Mutating a nanobody against a Veillonella DUF4911 protein

The target was a DUF4911 domain-containing protein from an unclassified Veillonella.

Target sequence: MQTQAIAYDPQYVYFQIDRSQTNYVNRILEGYEYVGVMTTVNTEGLCMIRTTESTRELAKEILQSLPVSVTLLDTIE

Starting nanobody, numbered sequentially along the chain: QVQLQESGGGLVQPGGSLRLSCAASGRTSGRRSSSWFRQAPGKEREFVAVAIRIRDRTFYADSVQGRFTVSRDDAKNTVYLQMNSLKPEDTAVYYCAINIRISKYYSELYWGQGTQVTVSA

Predicted structure:
């Protein structure tokens, strides 16, 4: 388990997807105005969304609706 | 348990149209999105279209944008893919998938068995 390189920041939403799907997920997030900016954290599919306090929960709901497997990391690491 | 049944595939000439259906049965509560993927021989499965419940948004792969339309009928637990202006490169097995929320922290796609679409003169 390699989680030491990631500092948890409650302001942001962290999630894991397959690395081949990062561009696809980013395009969907851009289609949801006012959600936040997605950034890849590493080359293995770890991502984050730069959200505000008011958009954080909406961002999580959108991620959990995508046609890809998504694992949220915001409460464990 | 969720089961998905695709239908509506077949042989069509270039420029033609087909409408695919995907009927869901079983435990469909918690469904957040319904989507279509396709796989041509010798190629990896690729995204085609998705309908997401949040703000009723639809998204498409660039290769089908403007030609394909995804829609859903929640009363029938069915999602549709209207395919217009079909091209030979649209030839593939088309798969329906639904996103089911597994827990607060992750979700999973459930897949149908596929329906063949062939676009050929």

Every structure and binding change here came from a model's prediction for each variant, not from measurement.

1. The model suggested that V50->A + I52->V + R57->H left affinity lower than in the starting design, the first reference. In the binder's CDR2, V50 had packed on target P67, I52 and R57 had lain against target Y32, and R57 had hydrogen-bonded to the target's G31 backbone. The mutant could not be placed reliably. All three side chains shrank, which may have loosened the fit.

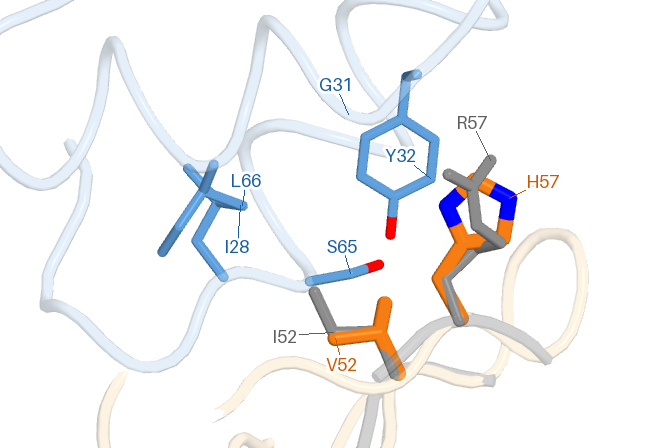
R57->H and I52->V near target I28, G31, Y32 and S65, with old side chains gray, new ones orange and target residues blue. Only one of the repeated predictions is pictured each time, with dashes for its possible hydrogen bonds; the discussion ignores those that don't recur across predictions.

2. The short version for F59->W: likely no change in binding. Both CDR2 rings rested on target I28, G31 and Y32, at the end of a helix. There seemed to be room for tryptophan but nothing more for it to reach, so F59 stayed.

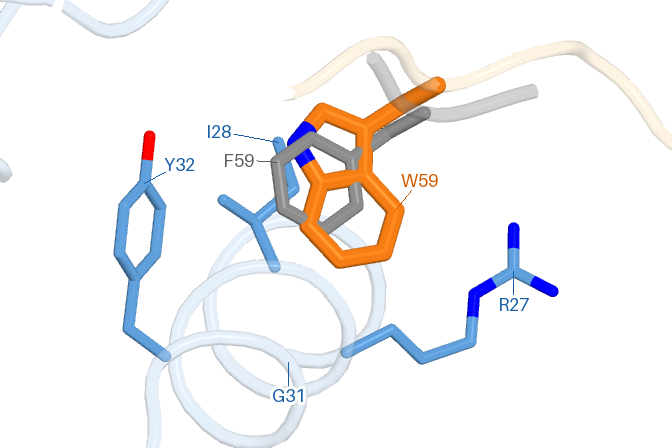
F59->W beside target R27, I28, G31 and Y32.

3. Against the reference, N99->M computed as flat for binding. In CDR3, N99 had hydrogen-bonded to the backbone of target Q64 and L66. Methionine kept only the packing on target S65, and binder L109 lost touch with target V68. Those hydrogen bonds were apparently dispensable, but N99 remained.

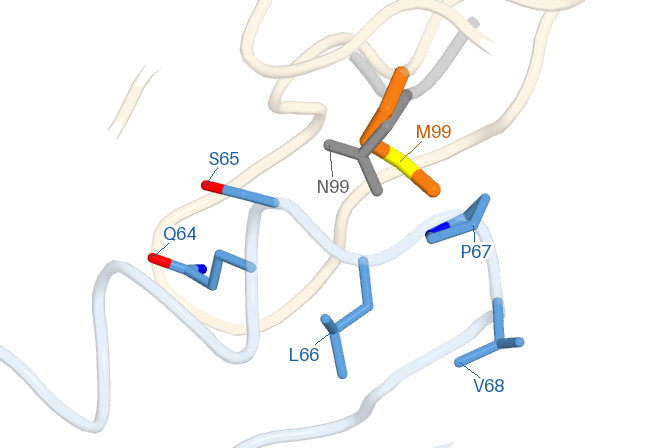
N99->M by target residues Q64 to V68.

4. With R32->L + I52->N + Y105->H, the binder was predicted to underperform the reference. Its R32, in CDR1, had touched target S65, I52 had packed on target Y32, and Y105, in CDR3, had paired backbones with target L72. No trustworthy pose emerged. Polar asparagine may suit a tyrosine face poorly, though the three mutations could not be separated.

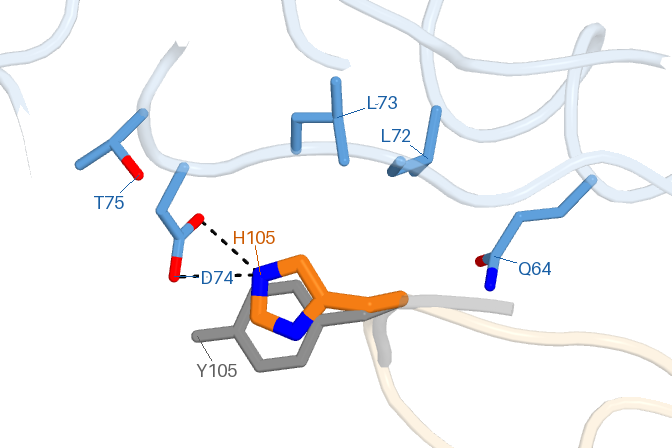
Y105->H near target Q64, L72 and D74.

5. K104->D versus the reference: predicted equivalent. This CDR3 position hydrogen-bonded to target Q64 through its backbone in both designs, which probably explains why reversing the charge mattered so little. Binder S103 gained a backbone bond to target Q64 and Y105 settled on target L72, without net benefit. K104 was retained.

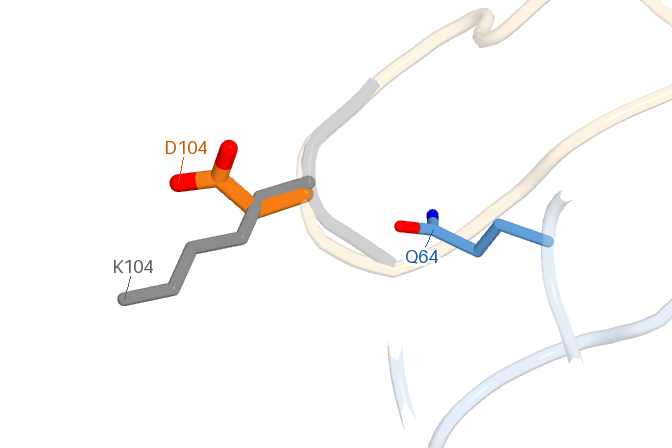
K104->D next to target Q64.

6. According to the model, I54->K + F59->W + S103->D lowered affinity. Binder I54, in CDR2, had nestled against target Y32, E61 and I62, while S103 had only grazed target Q64. The mutant's pose was too uncertain to read. Since F59->W had been neutral alone, suspicion fell on the new charges, especially a lysine facing largely nonpolar neighbours.

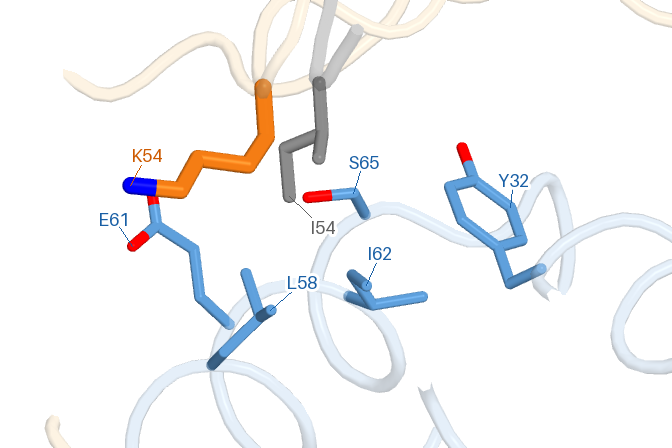
I54->K among target Y32, L58, E61, I62 and S65.

7. In short, S33->R meant likely much worse binding. This CDR1 serine had hydrogen-bonded to the backbone of target S65, and with arginine the model found no convincing arrangement. A serine bonded to backbone sits close to the target surface, so the long, charged replacement probably did not fit.

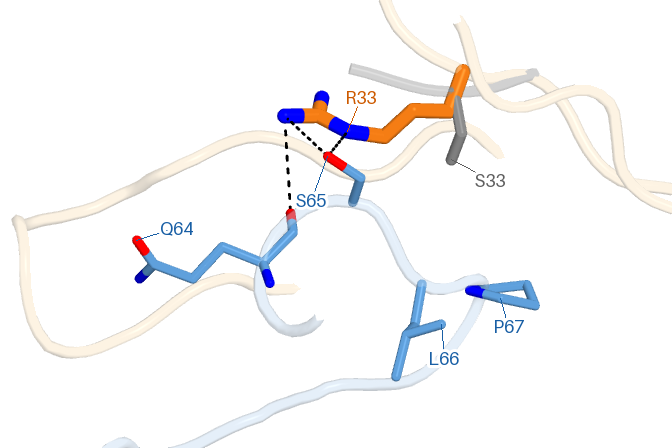
S33->R facing target Q64, S65, L66 and P67.

8. The computed outcome of S35->D was negative for binding. The CDR1 serine had hardly reached target P67, whereas aspartate packed against it, and binder R32 formed a salt bridge with target E61. The added contacts did not account for the drop. Possibly the carboxylate gave up water beside a proline that offered no hydrogen bond in return.

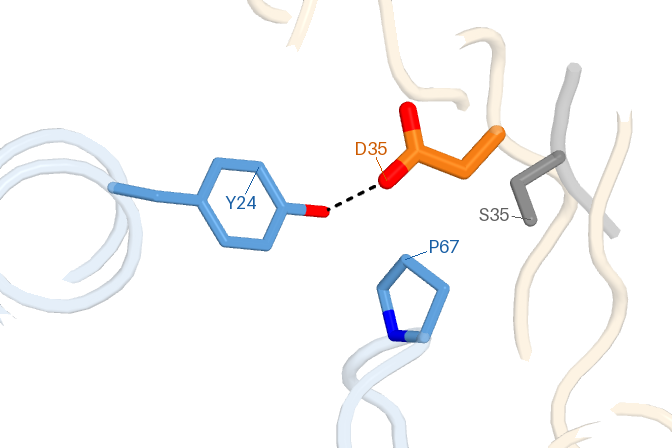
S35->D near target Y24 and P67.

9. Carrying R57->F, the binder outperformed the reference in the prediction. Phenylalanine gave up arginine's hydrogen bond to the target's G31 backbone and covered target I28, G31 and Y32. Binder F59 shifted from the latter two toward target R27, and I54 stopped packing on target Y32. Binder I52 reached target S65, and R32 formed a salt bridge with target E61. An aromatic ring plausibly suited this nonpolar patch better than a flexible, charged chain. This mutant became the reference.

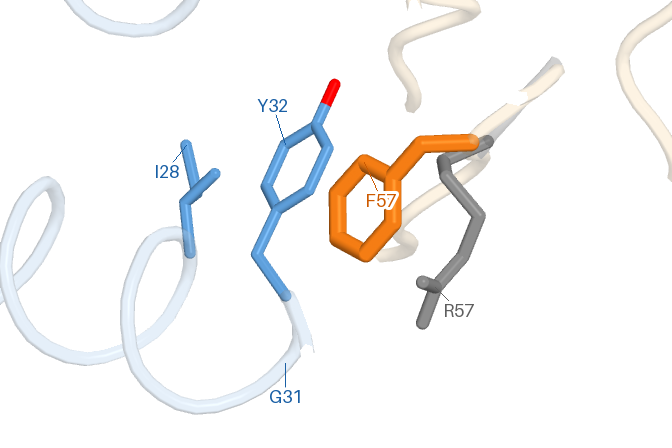
R57->F against target I28, G31 and Y32.

10. S33->G + I54->L + L109->Y versus the new reference: predicted far weaker. Binder S33 had bonded to the target's S65 backbone, I54 had packed on target E61 and I62, and L109, in CDR3, had covered target P67 and V68. No dependable pose remained. Losing the serine hydroxyl or crowding the target loop with tyrosine could have been responsible, but neither was tested alone.

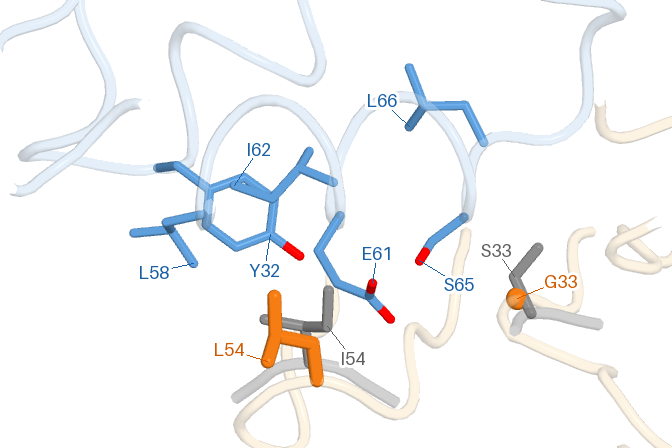
I54->L and S33->G near target Y32, E61, I62 and S65.

11. The model suggested that S103->Q left affinity where it was. In the reference, this CDR3 serine made a backbone hydrogen bond to target Q64, while glutamine held no lasting contact. Binder R101 also lost its bond to target Q64, but N99 gained one and I54 packed on target Y32 again. Such trades may have cancelled out, and S103 stayed.

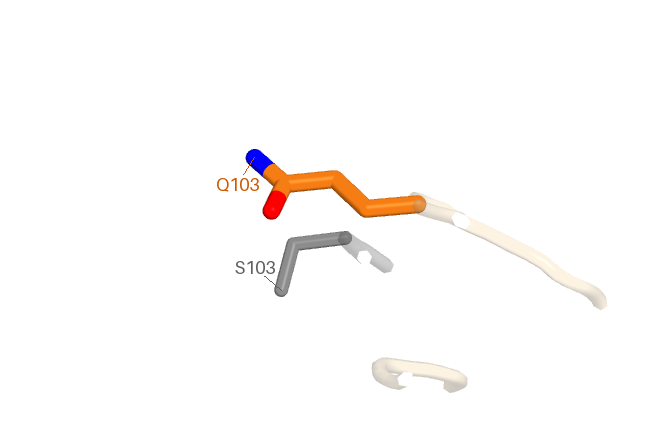
S103->Q, with the old binder laid onto the new pose and no target residue close enough to draw.

12. The verdict on S107->N: likely unchanged binding. Both CDR3 residues packed on target Q64 and paired backbones with V70 in the target's strand. Asparagine added hydrogen bonds to the backbone of target V68 and V70, while binder N99 lost its own to V68. The new bonds may merely have replaced others, including those to water. Serine was kept.

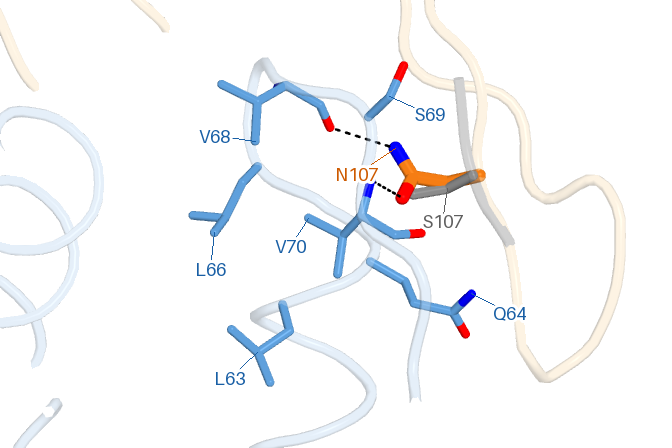
S107->N alongside target Q64, V68, S69 and V70.

13. Set against the reference, N99->T computed as positive for binding. Threonine kept the packing on target S65 and the hydrogen bond to the target's L66 backbone, but dropped the one to V68. Binder R32 gained a bond to the target's E61 backbone. The contacts did not fully explain the gain. A compact, branched side chain may have held this spot more neatly than asparagine or methionine. The mutant became the reference.

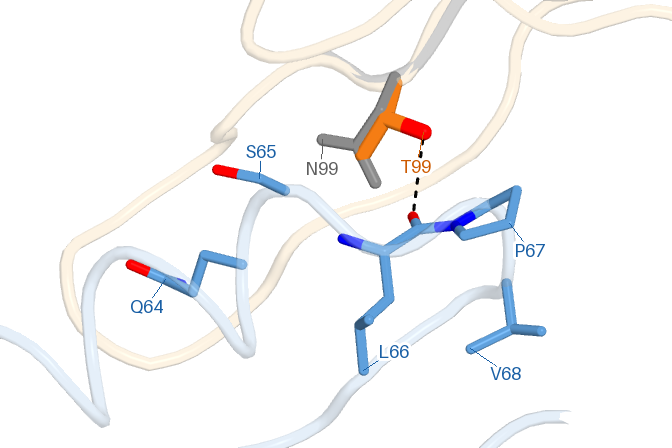
N99->T by target S65, L66, P67 and V68.

14. With S35->D + I54->N + S103->Y, the binder was predicted to fall far short of the reference. Binder S35 had sat near target P67, I54 against target E61 and I62, and S103 by target Q64. The model could not settle on a binding mode. S35->D had already been unfavorable alone, and a polar residue at 54 may have compounded it.

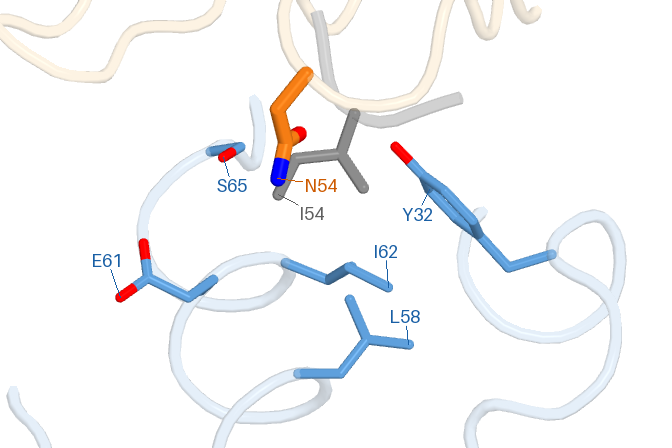
I54->N, with the mutant laid onto the earlier design's pose, near target Y32, E61 and I62.

15. I54->L + E108->K + L109->M versus the reference: predicted stronger. Leucine preserved the backbone bond to target Y32 and the packing on target E61 and I62, so it could evidently be accommodated despite mutant 10. In CDR3, position 108 still only brushed target S69, while methionine kept the packing on target P67 and V68 and added a backbone hydrogen bond to S69. Binder framework residues F37 and F47 reached target Y24 and I28, respectively. Binder R55 traded its bond to target E33 for packing on target Y34, and R32 lost its bonds to target E61. Broader nonpolar contact may have helped, though no single mutation could be credited. All three were carried forward.

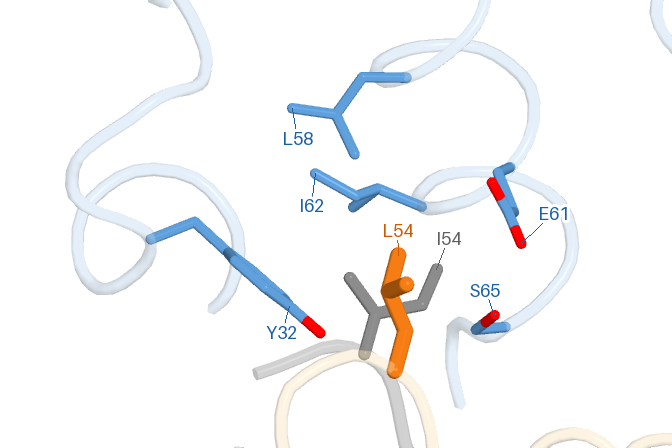
I54->L among target Y32, L58, E61 and I62.

16. The model suggested that F57->Y left affinity about the same. Tyrosine kept the packing on target G31 and Y32 and added a hydrogen bond to the target's I28 backbone, while binder R55 left target Y34. The ring seemed to matter more than the hydroxyl, and F57 stayed.

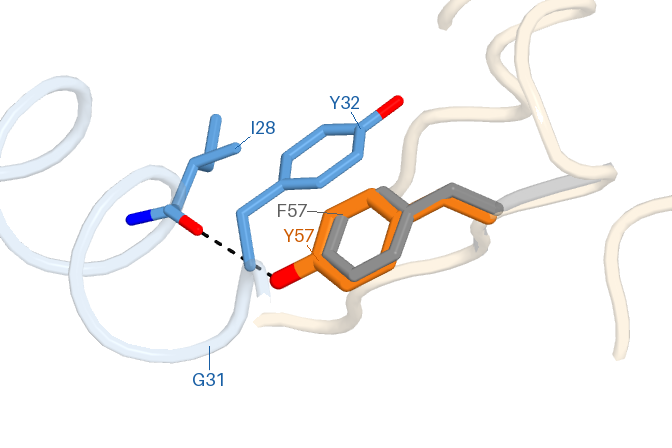
F57->Y against target I28, G31 and Y32.

The best design was mutant 15, which carried I54->L + R57->F + N99->T + E108->K + L109->M relative to the start. Its predicted binding was far better than the starting nanobody's, although the model was only moderately confident of the interface.

Final sequence: QVQLQESGGGLVQPGGSLRLSCAASGRTSGRRSSSWFRQAPGKEREFVAVAIRLRDFTFYADSVQGRFTVSRDDAKNTVYLQMNSLKPEDTAVYYCAITIRISKYYSKMYWGQGTQVTVSA

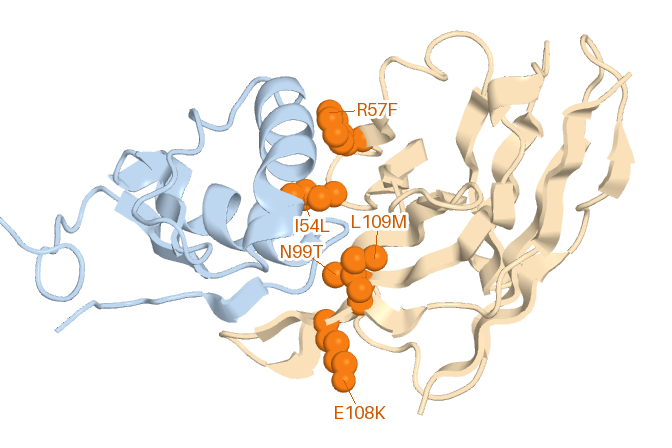
The final complex, with the target pale blue, the binder pale orange and the side chains that differ from the start as orange spheres.

For this target, the predictions favored nonpolar cover over target Y24, I28, G31, Y32 and I62. That meant an aromatic ring at binder position 57, supported by F59 and F47, with aliphatic residues at 52 and 54. Binder D62 supplied a salt bridge to target R27 throughout the comparison of start and finish.

Around target S65 and L66, they favored small hydroxyl side chains that could bond to backbone: serine at binder 33 and threonine at 99. Target P67 was covered by the hydrophobic binder residues F37, F47, V50 and M109. Farther along, binder 105, 107 and 109 held target L72, V70 and S69 through their own backbones, and the single swaps at 103, 104 and 107 made little predicted difference.

The clearest things to avoid were arginine at binder 33 and aspartate at 35, each unfavorable alone. Shrinking 50 or 52, or putting a polar or charged residue at 54, also looked risky, though those changes were seen only in combinations. An extra hydrogen bond was not by itself enough to improve the prediction.